An isoleucine in a surface loop, surrounded by antibody side chains in the starting complex, was the most distinctive residue of the site. The target was a dinitrogenase iron-molybdenum cofactor biosynthesis domain-containing protein from Lutibacter, and the binder was an antibody Fv. Every structure described here was computed rather than measured, as was every gain, loss or lack of change in binding.

Target sequence: MKIAIPTNDRISIAKRTGRAEEFAIYIIEKGEIVALDYQKNTHSHDDGTSEHHHDAHHSHEHGEHNHDELLEIFKDIDVLLVRAIGKHMRATLKKGNINYQLVKIDTISDLIENYLNS

Starting design: VH: QVQLQQSGPRLVRPSQTLSLTCAISGDSDSSVKKYDSWIRQSPSRGLEWLGRTLVDDRVLNDYAVSVKSRITVNPDTSRNQFTLQLNSVTPEDTALYYCARTDYSRDGRSSAFQYWGQGTLVTVSS VL: QSALTQPASVSGSPGQSITISCTGTSSGAGLLNYVSWYQQHPDKAPKVLLYEVSKRPSGVSSRFSGSKSGNTASLTISGLQAEDQADYHCSSERGIPTIVFGGGTKLTVL

A model of the two together, with the target as the first chain:
Amino acid sequence: MKIAIPTNDRISIAKRTGRAEEFAIYIIEKGEIVALDYQKNTHSHDDGTSEHHHDAHHSHEHGEHNHDELLEIFKDIDVLLVRAIGKHMRATLKKGNINYQLVKIDTISDLIENYLNS
Amino acid sequence: QVQLQQSGPRLVRPSQTLSLTCAISGDSDSSVKKYDSWIRQSPSRGLEWLGRTLVDDRVLNDYAVSVKSRITVNPDTSRNQFTLQLNSVTPEDTALYYCARTDYSRDGRSSAFQYWGQGTLVTVSS
Amino acid sequence: QSALTQPASVSGSPGQSITISCTGTSSGAGLLNYVSWYQQHPDKAPKVLLYEVSKRPSGVSSRFSGSKSGNTASLTISGLQAEDQADYHCSSERGIPTIVFGGGTKLTVL
């Protein structure tokens, strides 16, 4: 099972999935972590000026460019864990047939531990 | 150059709380996220990472499972310090304790402990 | 016991190259990921030599090199010198626990 978690600090899940600096990619088999990799989101820094939460029209066009690279990162994952998800990201994940799960736990180690204990 | 200076008692009795302080001085790149960790070393277990703190838009903590129920790491940014508190100690907690700092994105991506304190040998005995 | 296995000791003569291994497991706790290497002289704190398997921080000699193949990471010290006599530790970042260290290797320079 392959799990992606957006992060800016490798401790907590990032709230803005598309703007996260990295994705922690866990591979879990038989209740054990068998791989962990941090994949850099190459567009997180390019969009430093695109904090356009005040204008949804502009963010739609900008998000489309960023999301194609995100879909490449996600193409082989079983689930993306998210703290929150907006309508544009939801549509992008649906387009790529990417499963996601909303989580309330903030700390990555606790999120993964609950997976290992489930 | 970044320097870490430790202080705290060297003898602690069983069932008491071990408390250590790490003071950080010298310039570091303020644009880089910093993890401040406690690591201990003993002949039987070697080096053992205990936990870390990161101060960003809020305080984040991450603890080793083996000590998670007993440990607290507290930052004090006003004094450029952070502390270890380890509750309910036993003789098995006897070790040389280090504080260490990681500059998270100094070279783009780094998870290494670049800066270490001098070490404090803590003995837990009656 | 450590989830990362290092030989307890290695030795070499000045001018030789030596390799110290750090072996994880395929079953979780001993996962080798983002491997770092530390040098520790007696009564001193560890000093980082390598991070992310093979990257050297500024100021670390090019005599120190690293590699990884499968579940084994290796530190190679070329042109061995007397001051290389120390303990060497590997570490891995694996998420739970976040950081794991190997048991350490004592290098003796003959």
């Amino acid at each position: 099972m392959k799990i992606a978690i957006p992060t800016n600090d490798r401790i907590s899940i990032a709230k803005r999935t598309g703007r996260a600096e990295e994705f922690a990619i866990y591979i879990i088999e038989k209740g054990e972590i068998v791989a962990l990799d941090y994949q850099k989101n190459t567009h997180s820094h390019d969009d430093g000026t695109s904090e356009h939460h005040h204008d949804a029209h502009h963010s739609h066009e900008h998000g489309e460019h960023n999301h194609d690279e995100l879909l490449e990162i996600f193409k082989d994952i079983d689930v993306l864990l998210v703290r929150a998800i907006g309508k544009h990201m939801r549509a992008t994940l649906k387009k790529g047939n990417i499963n996601y799960q909303l989580v309330k736990i903030d700390t990555i180690s606790d999120l993964i531990e609950n997976y290992l204990n489930s | 150059q970044v320097q870490l200076q430790q202080s705290g008692p060297r003898l602690v009795r069983p069932s008491q709380t071990l408390s250590l302080t790490c003071a950080i001085s010298g310039d570091s790149d303020s644009s880089v996220k910093k993890y401040d960790s406690w690591i201990r070393q003993s002949p039987s277990r070697g080096l053992e990472w205990l936990g870390r703190t990161l101060v960003d838009d809020r305080v984040l903590n991450d603890y080793a499972v083996s000590v998670k129920s007993r440990i607290t790491v507290n930052p004090d940014t006003s004094r450029n310090q952070f502390t270890l508190q380890l509750n309910s100690v036993t003789p098995e907690d006897t070790a040389l304790y280090y504080c260490a700092r990681t500059d998270y994105s100094r070279d783009g991506r780094s998870s290494a402990f670049q800066y270490w304190g001098q070490g404090t040998l803590v003995t837990v005995s009656s | 016991q450590s989830a990362l296995t290092q030989p307890a000791s290695v030795s070499g003569s000045p001018g030789q190259s030596i390799t110290i291994s750090c072996t994880g497991t395929s079953s979780g706790a001993g996962l080798l990921n983002y491997v770092s290497w530390y040098q520790q002289h007696p009564d001193k704190a560890p000093k980082v030599l390598l991070y992310e398997v093979s990257k050297r921080p500024s100021g670390v000699s090019s005599r120190f090199s690293g590699s990884k193949s499968g579940n084994t990471a290796s530190l190679t010290i070329s042109g061995l010198q007397a001051e290389d006599q120390a303990d060497y530790h590997c570490s891995s970042e694996r998420g739970i626990p976040t950081i794991v260290f190997g048991g350490g290797t004592k290098l003796t320079v003959l």

Binder residues are marked HC (heavy chain) or LC (light chain), and unmarked residues belong to the target. Numbering is sequential along each chain and follows no antibody scheme.

At the start, HC Y35, HC R52 and HC L60 enclosed that isoleucine, I11, while HC R58 paired with D106 and HC K68 with the helix residues D110 and E113. The light chain lay along the target from E32 to Y38 and reached the helix through LC I96. Each step tested a mutation on the running best.

## Step 1: LC S27R

Introduced into the starting design, LC S27R produced no net change in predicted binding. The serine in CDR-L1 had rested against E32. Arginine kept that contact, reached V34 and formed a salt bridge with E29. An exposed ion pair may repay little more than the cost of ordering a long side chain. The starting design remained the running best.

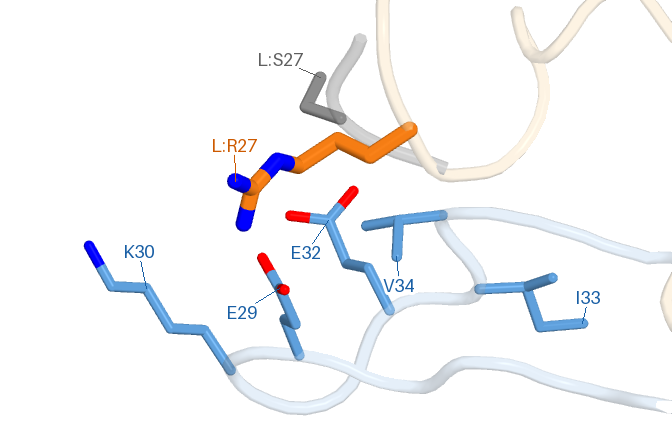
LC S27R beside target E29, K30, E32, I33 and V34, with the old side chain in gray, the new one in orange and target residues in blue. Dashes in these pictures mark polar contacts in a single prediction; some don't hold up in repeat predictions, and the text doesn't count them.

## Step 2: LC R94L

The computed effect of LC R94L on binding was favorable. The CDR-L3 arginine had only grazed Y26, I33 and L36, and leucine merely brushed I33. Nearby, a backbone hydrogen bond formed between LC G30 and L36, while that between LC G28 and I33 disappeared and LC I96 lost its packing against S109. Removing a charge from beside a largely hydrophobic patch may have helped, as may the resettling of CDR-L1. The mutation was carried forward.

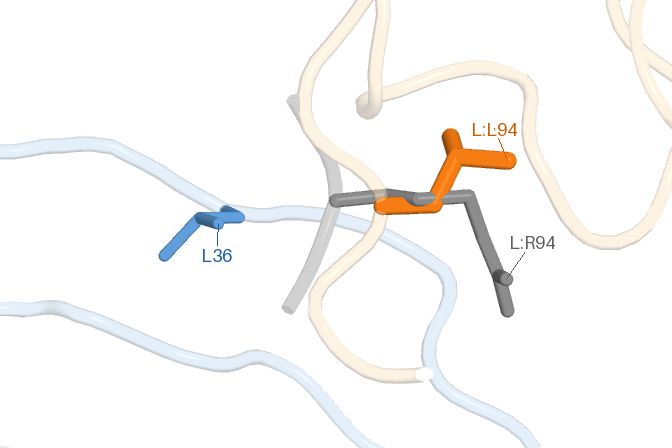
LC R94L with target L36.

## Step 3: LC N33R

Under LC N33R, predicted affinity held steady. The CDR-L1 asparagine had hydrogen-bonded to the backbone of L36, whereas arginine leaned on D37 without forming a salt bridge. The bond from LC G30 to L36 was also lost. Either these bonds mattered little or the new packing offset them. The mutation was not kept.

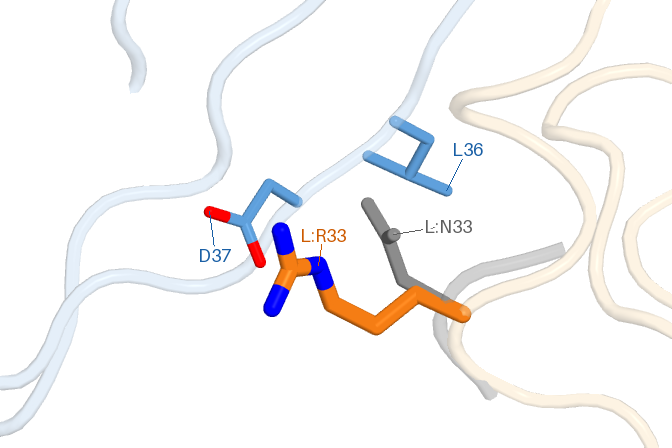
LC N33R with target L36 and D37.

## Step 4: HC Y35R

Introduced into the running best, HC Y35R produced a large loss in modelled binding. This CDR-H1 tyrosine had lain against I11 and hydrogen-bonded to the backbone of D9. Arginine still touched I11, but it gave up the hydrogen bond and brought a positive charge close to R10. The missing bond and the repulsion probably both contributed, and tyrosine was retained.

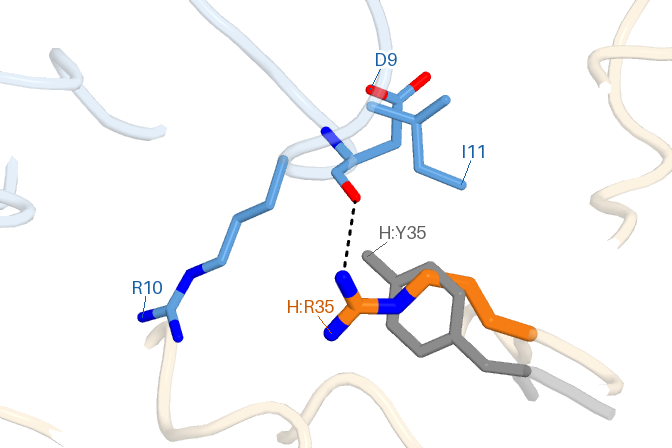
HC Y35R with target D9, R10 and I11.

## Step 5: HC G108D

The effect of HC G108D on predicted binding was favorable. Neither glycine nor aspartate made a lasting target contact from this CDR-H3 position. However, the adjacent HC R109 gained a salt bridge with E22, and HC Y104 no longer packed against D9. The benefit therefore appeared indirect, perhaps because replacing a flexible glycine biased the loop toward a useful shape. The mutation joined LC R94L in the running best.

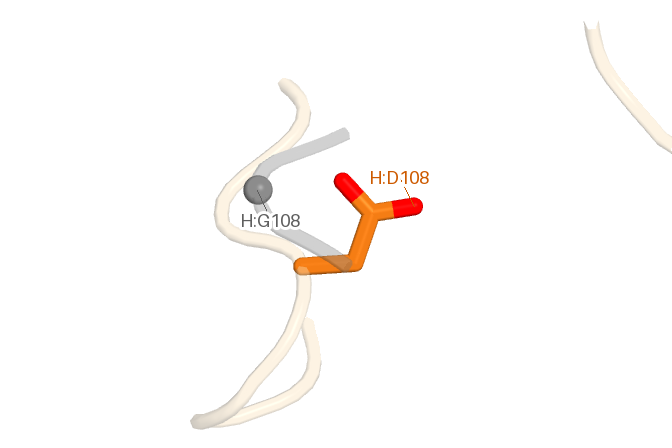
HC G108D, with no target residue near enough to be drawn.

## Step 6: LC S27I

Under LC S27I, computed affinity stayed about level. The serine by now only skimmed V34, and isoleucine found no stable contact, although LC L31 gained packing against L36. Added hydrophobic bulk apparently had little to engage at this edge of the interface, and the mutation was set aside.

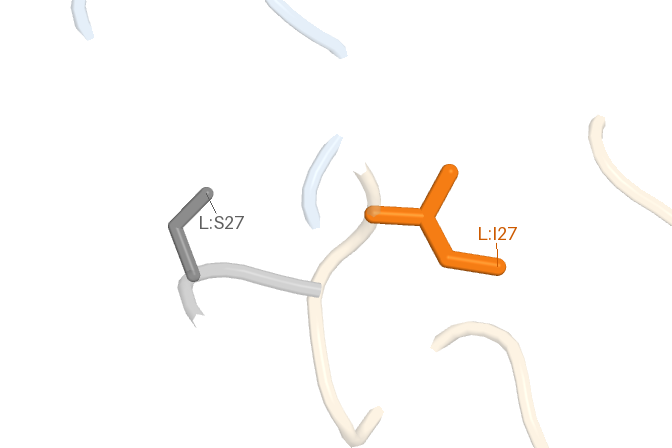
LC S27I, with the old binder laid onto the new pose and no target residue near enough to be drawn.

## Step 7: LC T98Y

Placed in the running best, LC T98Y produced no net change in expected binding. The CDR-L3 threonine had made glancing contact with S109, while tyrosine had no persistent partner. LC S27 picked up contacts with E32 and V34, but LC E93 let go of Y38 and LC Y34 lost its packing against D37. These shifts may have cancelled out. Threonine stayed.

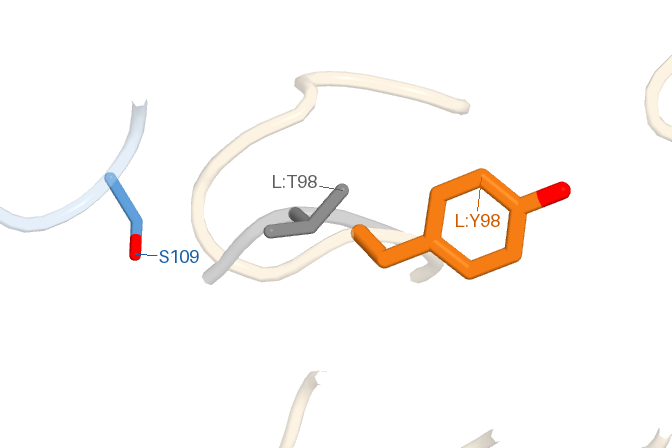
LC T98Y with target S109.

## Step 8: HC L60M

The predicted effect of HC L60M on binding was detrimental. Leucine in CDR-H2 had fitted against D9, I11 and S12, and methionine kept D9 and I11 but lost S12. Although both residues are hydrophobic, the branched leucine probably matched the contour of this loop better than the more flexible, linear methionine. The running best was unchanged.

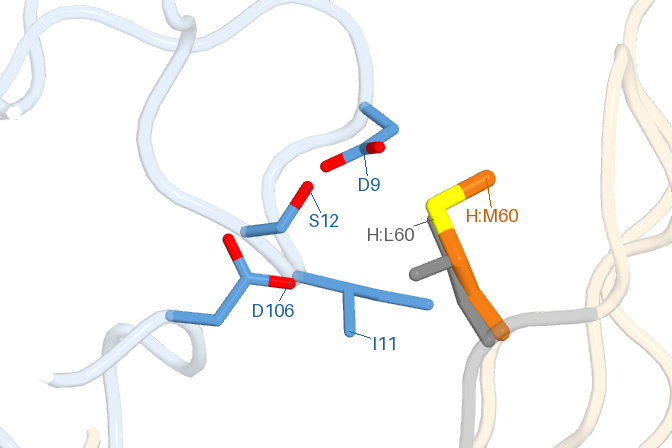
HC L60M with target D9, I11, S12 and D106.

## Step 9: HC Y104R

Under HC Y104R, modelled affinity went up. The CDR-H3 tyrosine had lain against R10 and hydrogen-bonded to E22. Arginine preserved the packing and replaced the hydrogen bond with a salt bridge. HC R109 switched from E22 to a salt bridge with D37, and the backbone of HC R106 gained a hydrogen bond to K40.

As in step 4, the new arginine sat close to the like charge of R10. Here it also had an acidic partner, which, together with the new loop contacts, plausibly outweighed the repulsion. The running best became LC R94L + HC G108D + HC Y104R.

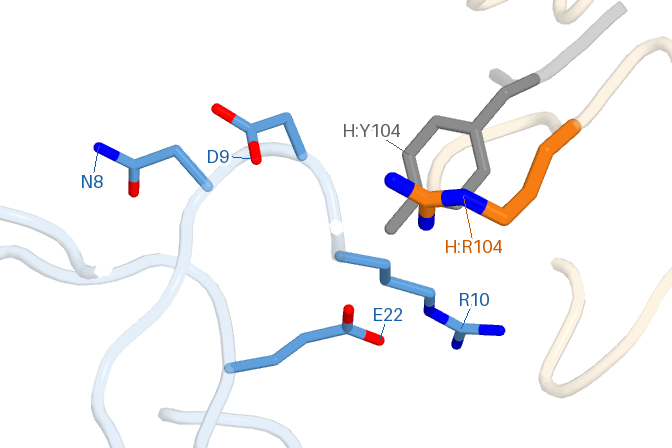
HC Y104R with target N8, D9, R10 and E22.

## Step 10: LC Y34F

Introduced into the running best, LC Y34F left predicted binding essentially unchanged. The CDR-L1 tyrosine had both packed against D37 and hydrogen-bonded to it. Phenylalanine, lacking the hydroxyl, lost that bond but set its ring against D37 and Y38. This suggested that the hydroxyl was dispensable while the ring remained. The mutation was not adopted.

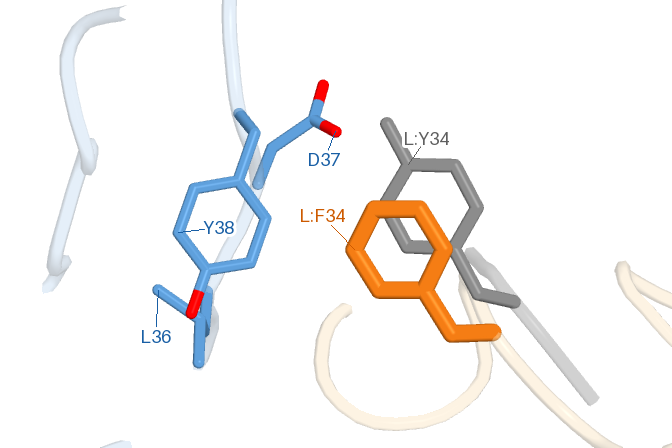
LC Y34F with target L36, D37 and Y38.

## Step 11: LC E93F

The effect of LC E93F on computed binding was strongly detrimental. The CDR-L3 glutamate had nestled against L36 and Y38 and formed a hydrogen bond with Y38. The variant could not be placed reliably on the target, so its contacts were unknown. A bulky ring unable to make that bond may have been a poor fit for the space. Glutamate was retained.

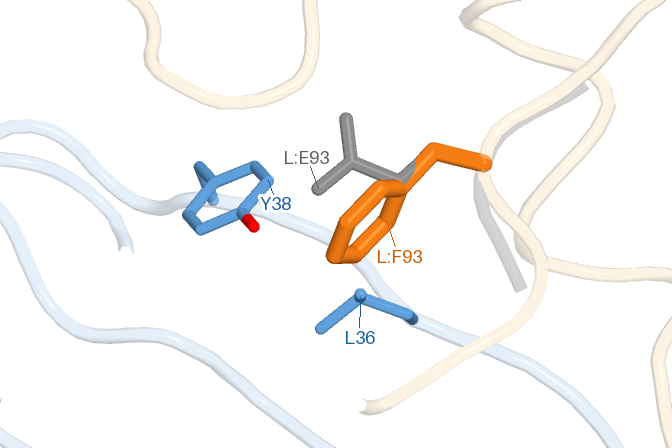
LC E93F with target L36 and Y38, the variant laid onto the earlier design's pose.

## Step 12: LC Y34R

Under LC Y34R, predicted affinity fell steeply. In place of the tyrosine's hydrogen bond and packing at D37, arginine formed a salt bridge with D37 and touched Y38, but it also approached the positive R10. Elsewhere, HC K68 lost its salt bridge with E113, HC R106 its hydrogen bond to K40, and LC E93 its hydrogen bond to Y38. New light-chain contacts with E32, I33 and S109 did not compensate. Repulsion and the wider disturbance seemed to cost more than the new ion pair returned, and the mutation was dropped.

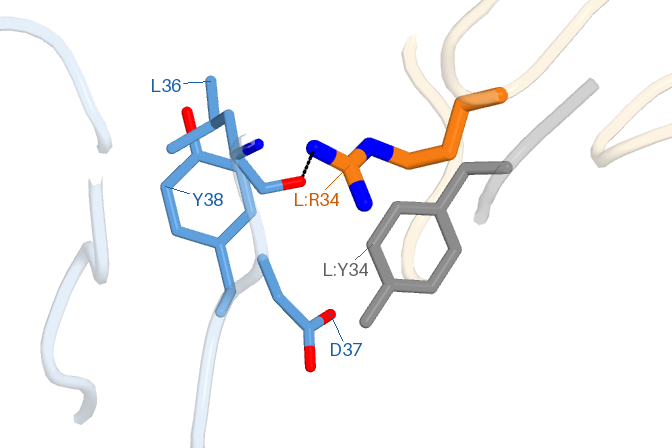
LC Y34R with target L36, D37 and Y38.

## Step 13: LC S27T

Added to the running best, LC S27T produced no net change in modelled binding. Serine had no lasting contact in this design, and threonine reached V34 to no evident benefit. With arginine and isoleucine also neutral, the position appeared tolerant of size and charge. Serine stayed.

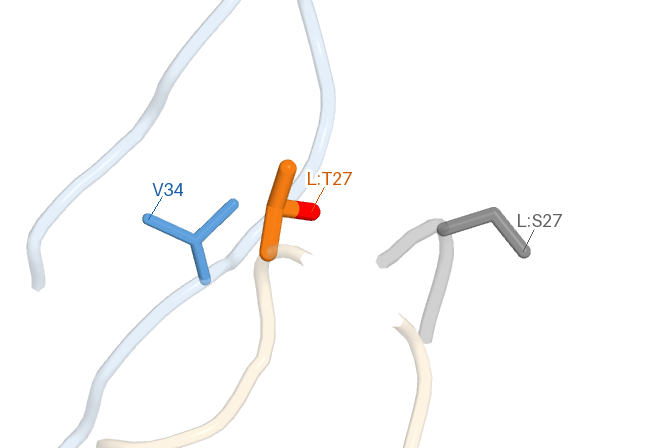
LC S27T with target V34, the old binder laid onto the new pose.

## Step 14: HC R52S

The computed effect of HC R52S on binding was detrimental. The CDR-H2 arginine had pressed against I11, whereas the short serine no longer engaged the target. HC R106 also lost its contact with H45, and LC E93 its hydrogen bond to Y38. This arginine had formed no salt bridge with the target, so its value probably lay in its reach and packing surface. It was retained.

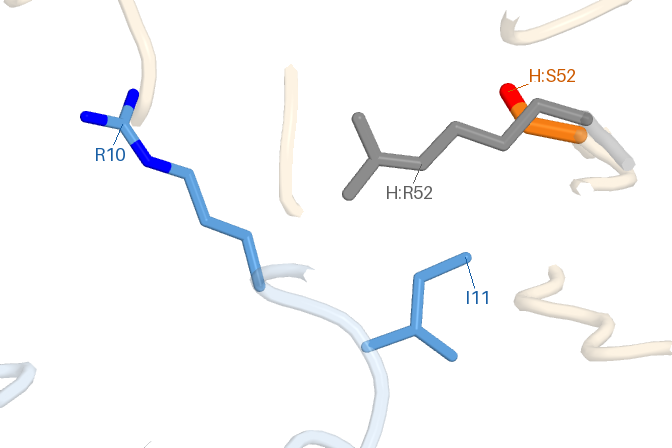
HC R52S with target R10 and I11.

## Step 15: LC T98P

Under LC T98P, expected affinity held steady. Neither residue kept up a contact with the target. HC R104 gained a hydrogen bond to the backbone of N8 and LC S27 engaged E32, while HC L54 lost its packing against I11, HC D62 its hydrogen bond to S109, and HC K68 its salt bridge with E113. As with tyrosine at this position, the shifts elsewhere appeared to balance. The mutation was not kept.

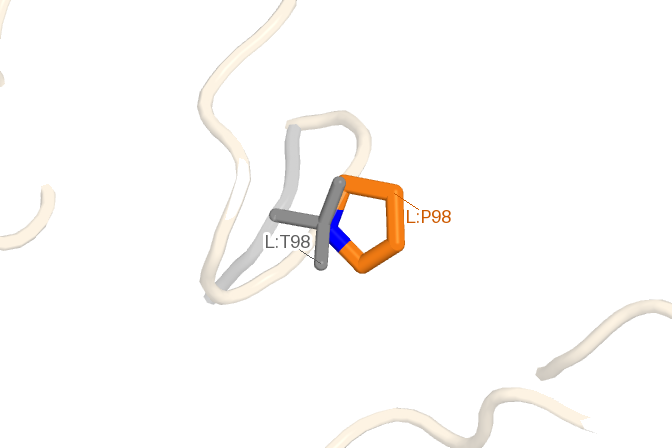
LC T98P, with no target residue near enough to be drawn.

## Step 16: LC Y34T

Introduced into the running best, LC Y34T produced a loss in predicted binding. Threonine gave up both the packing and the hydrogen bond at D37 and found no replacement. HC R109 lost its bond to the backbone of Y38, although HC D107 gained a salt bridge with K40 and the backbone of HC D108 bonded to R10. Read alongside phenylalanine and arginine, the result pointed to a need for an uncharged aromatic ring here. Tyrosine was retained.

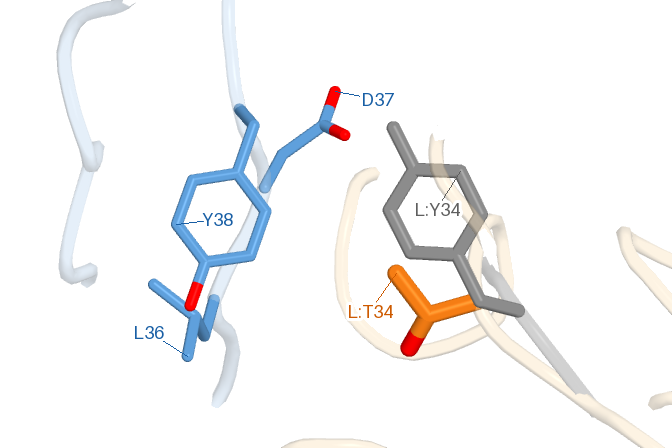
LC Y34T with target L36, D37 and Y38.

## Final design

The best design overall was LC R94L + HC G108D + HC Y104R. Its predicted binding was far better than that of the starting design, and its interface was modelled with confidence.

Final sequence: VH: QVQLQQSGPRLVRPSQTLSLTCAISGDSDSSVKKYDSWIRQSPSRGLEWLGRTLVDDRVLNDYAVSVKSRITVNPDTSRNQFTLQLNSVTPEDTALYYCARTDRSRDDRSSAFQYWGQGTLVTVSS VL: QSALTQPASVSGSPGQSITISCTGTSSGAGLLNYVSWYQQHPDKAPKVLLYEVSKRPSGVSSRFSGSKSGNTASLTISGLQAEDQADYHCSSELGIPTIVFGGGTKLTVL

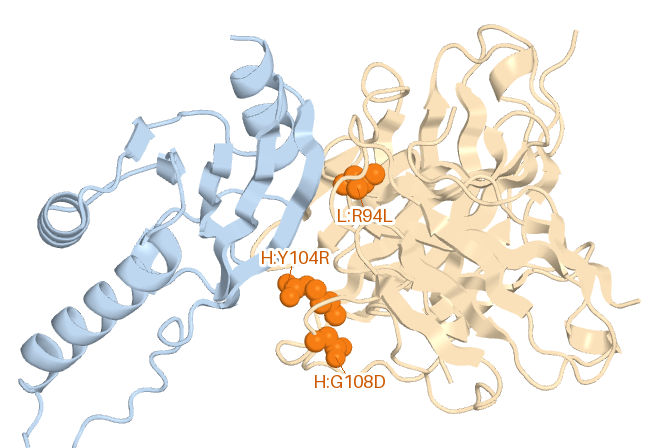
The whole final complex, with the target in pale blue, the binder in pale orange and the side chains that differ from the start as orange spheres.

## What the target wants from a binder

Around I11, the predictions favored close, well-shaped packing: a tyrosine at HC 35 that also bonded to the D9 backbone, a long side chain such as arginine at HC 52, and a branched leucine at HC 60. Along the strand from L36 to Y38, they favored an aromatic ring at LC 34, with or without a hydroxyl, a hydrogen-bonding glutamate at LC 93, and leucine over arginine at LC 94.

In CDR-H3, they favored arginine at HC 104 paired with E22, with HC R109 meeting D37, and aspartate over glycine at HC 108 despite its lack of direct contact. The salt bridges of HC R58 and HC K68 and the packing of LC I96 against the helix were also present in the final interface, but these positions were not mutated.

The substitutions tried at LC 27, LC 33 and LC 98 offered no predicted gain. The changes to avoid were shortening HC 52 or LC 34, exchanging leucine for methionine at HC 60 and, most of all, placing phenylalanine at LC 93 or arginine at HC 35 or LC 34. A new positive charge near R10 was favored only where it kept the existing packing and also paired with E22.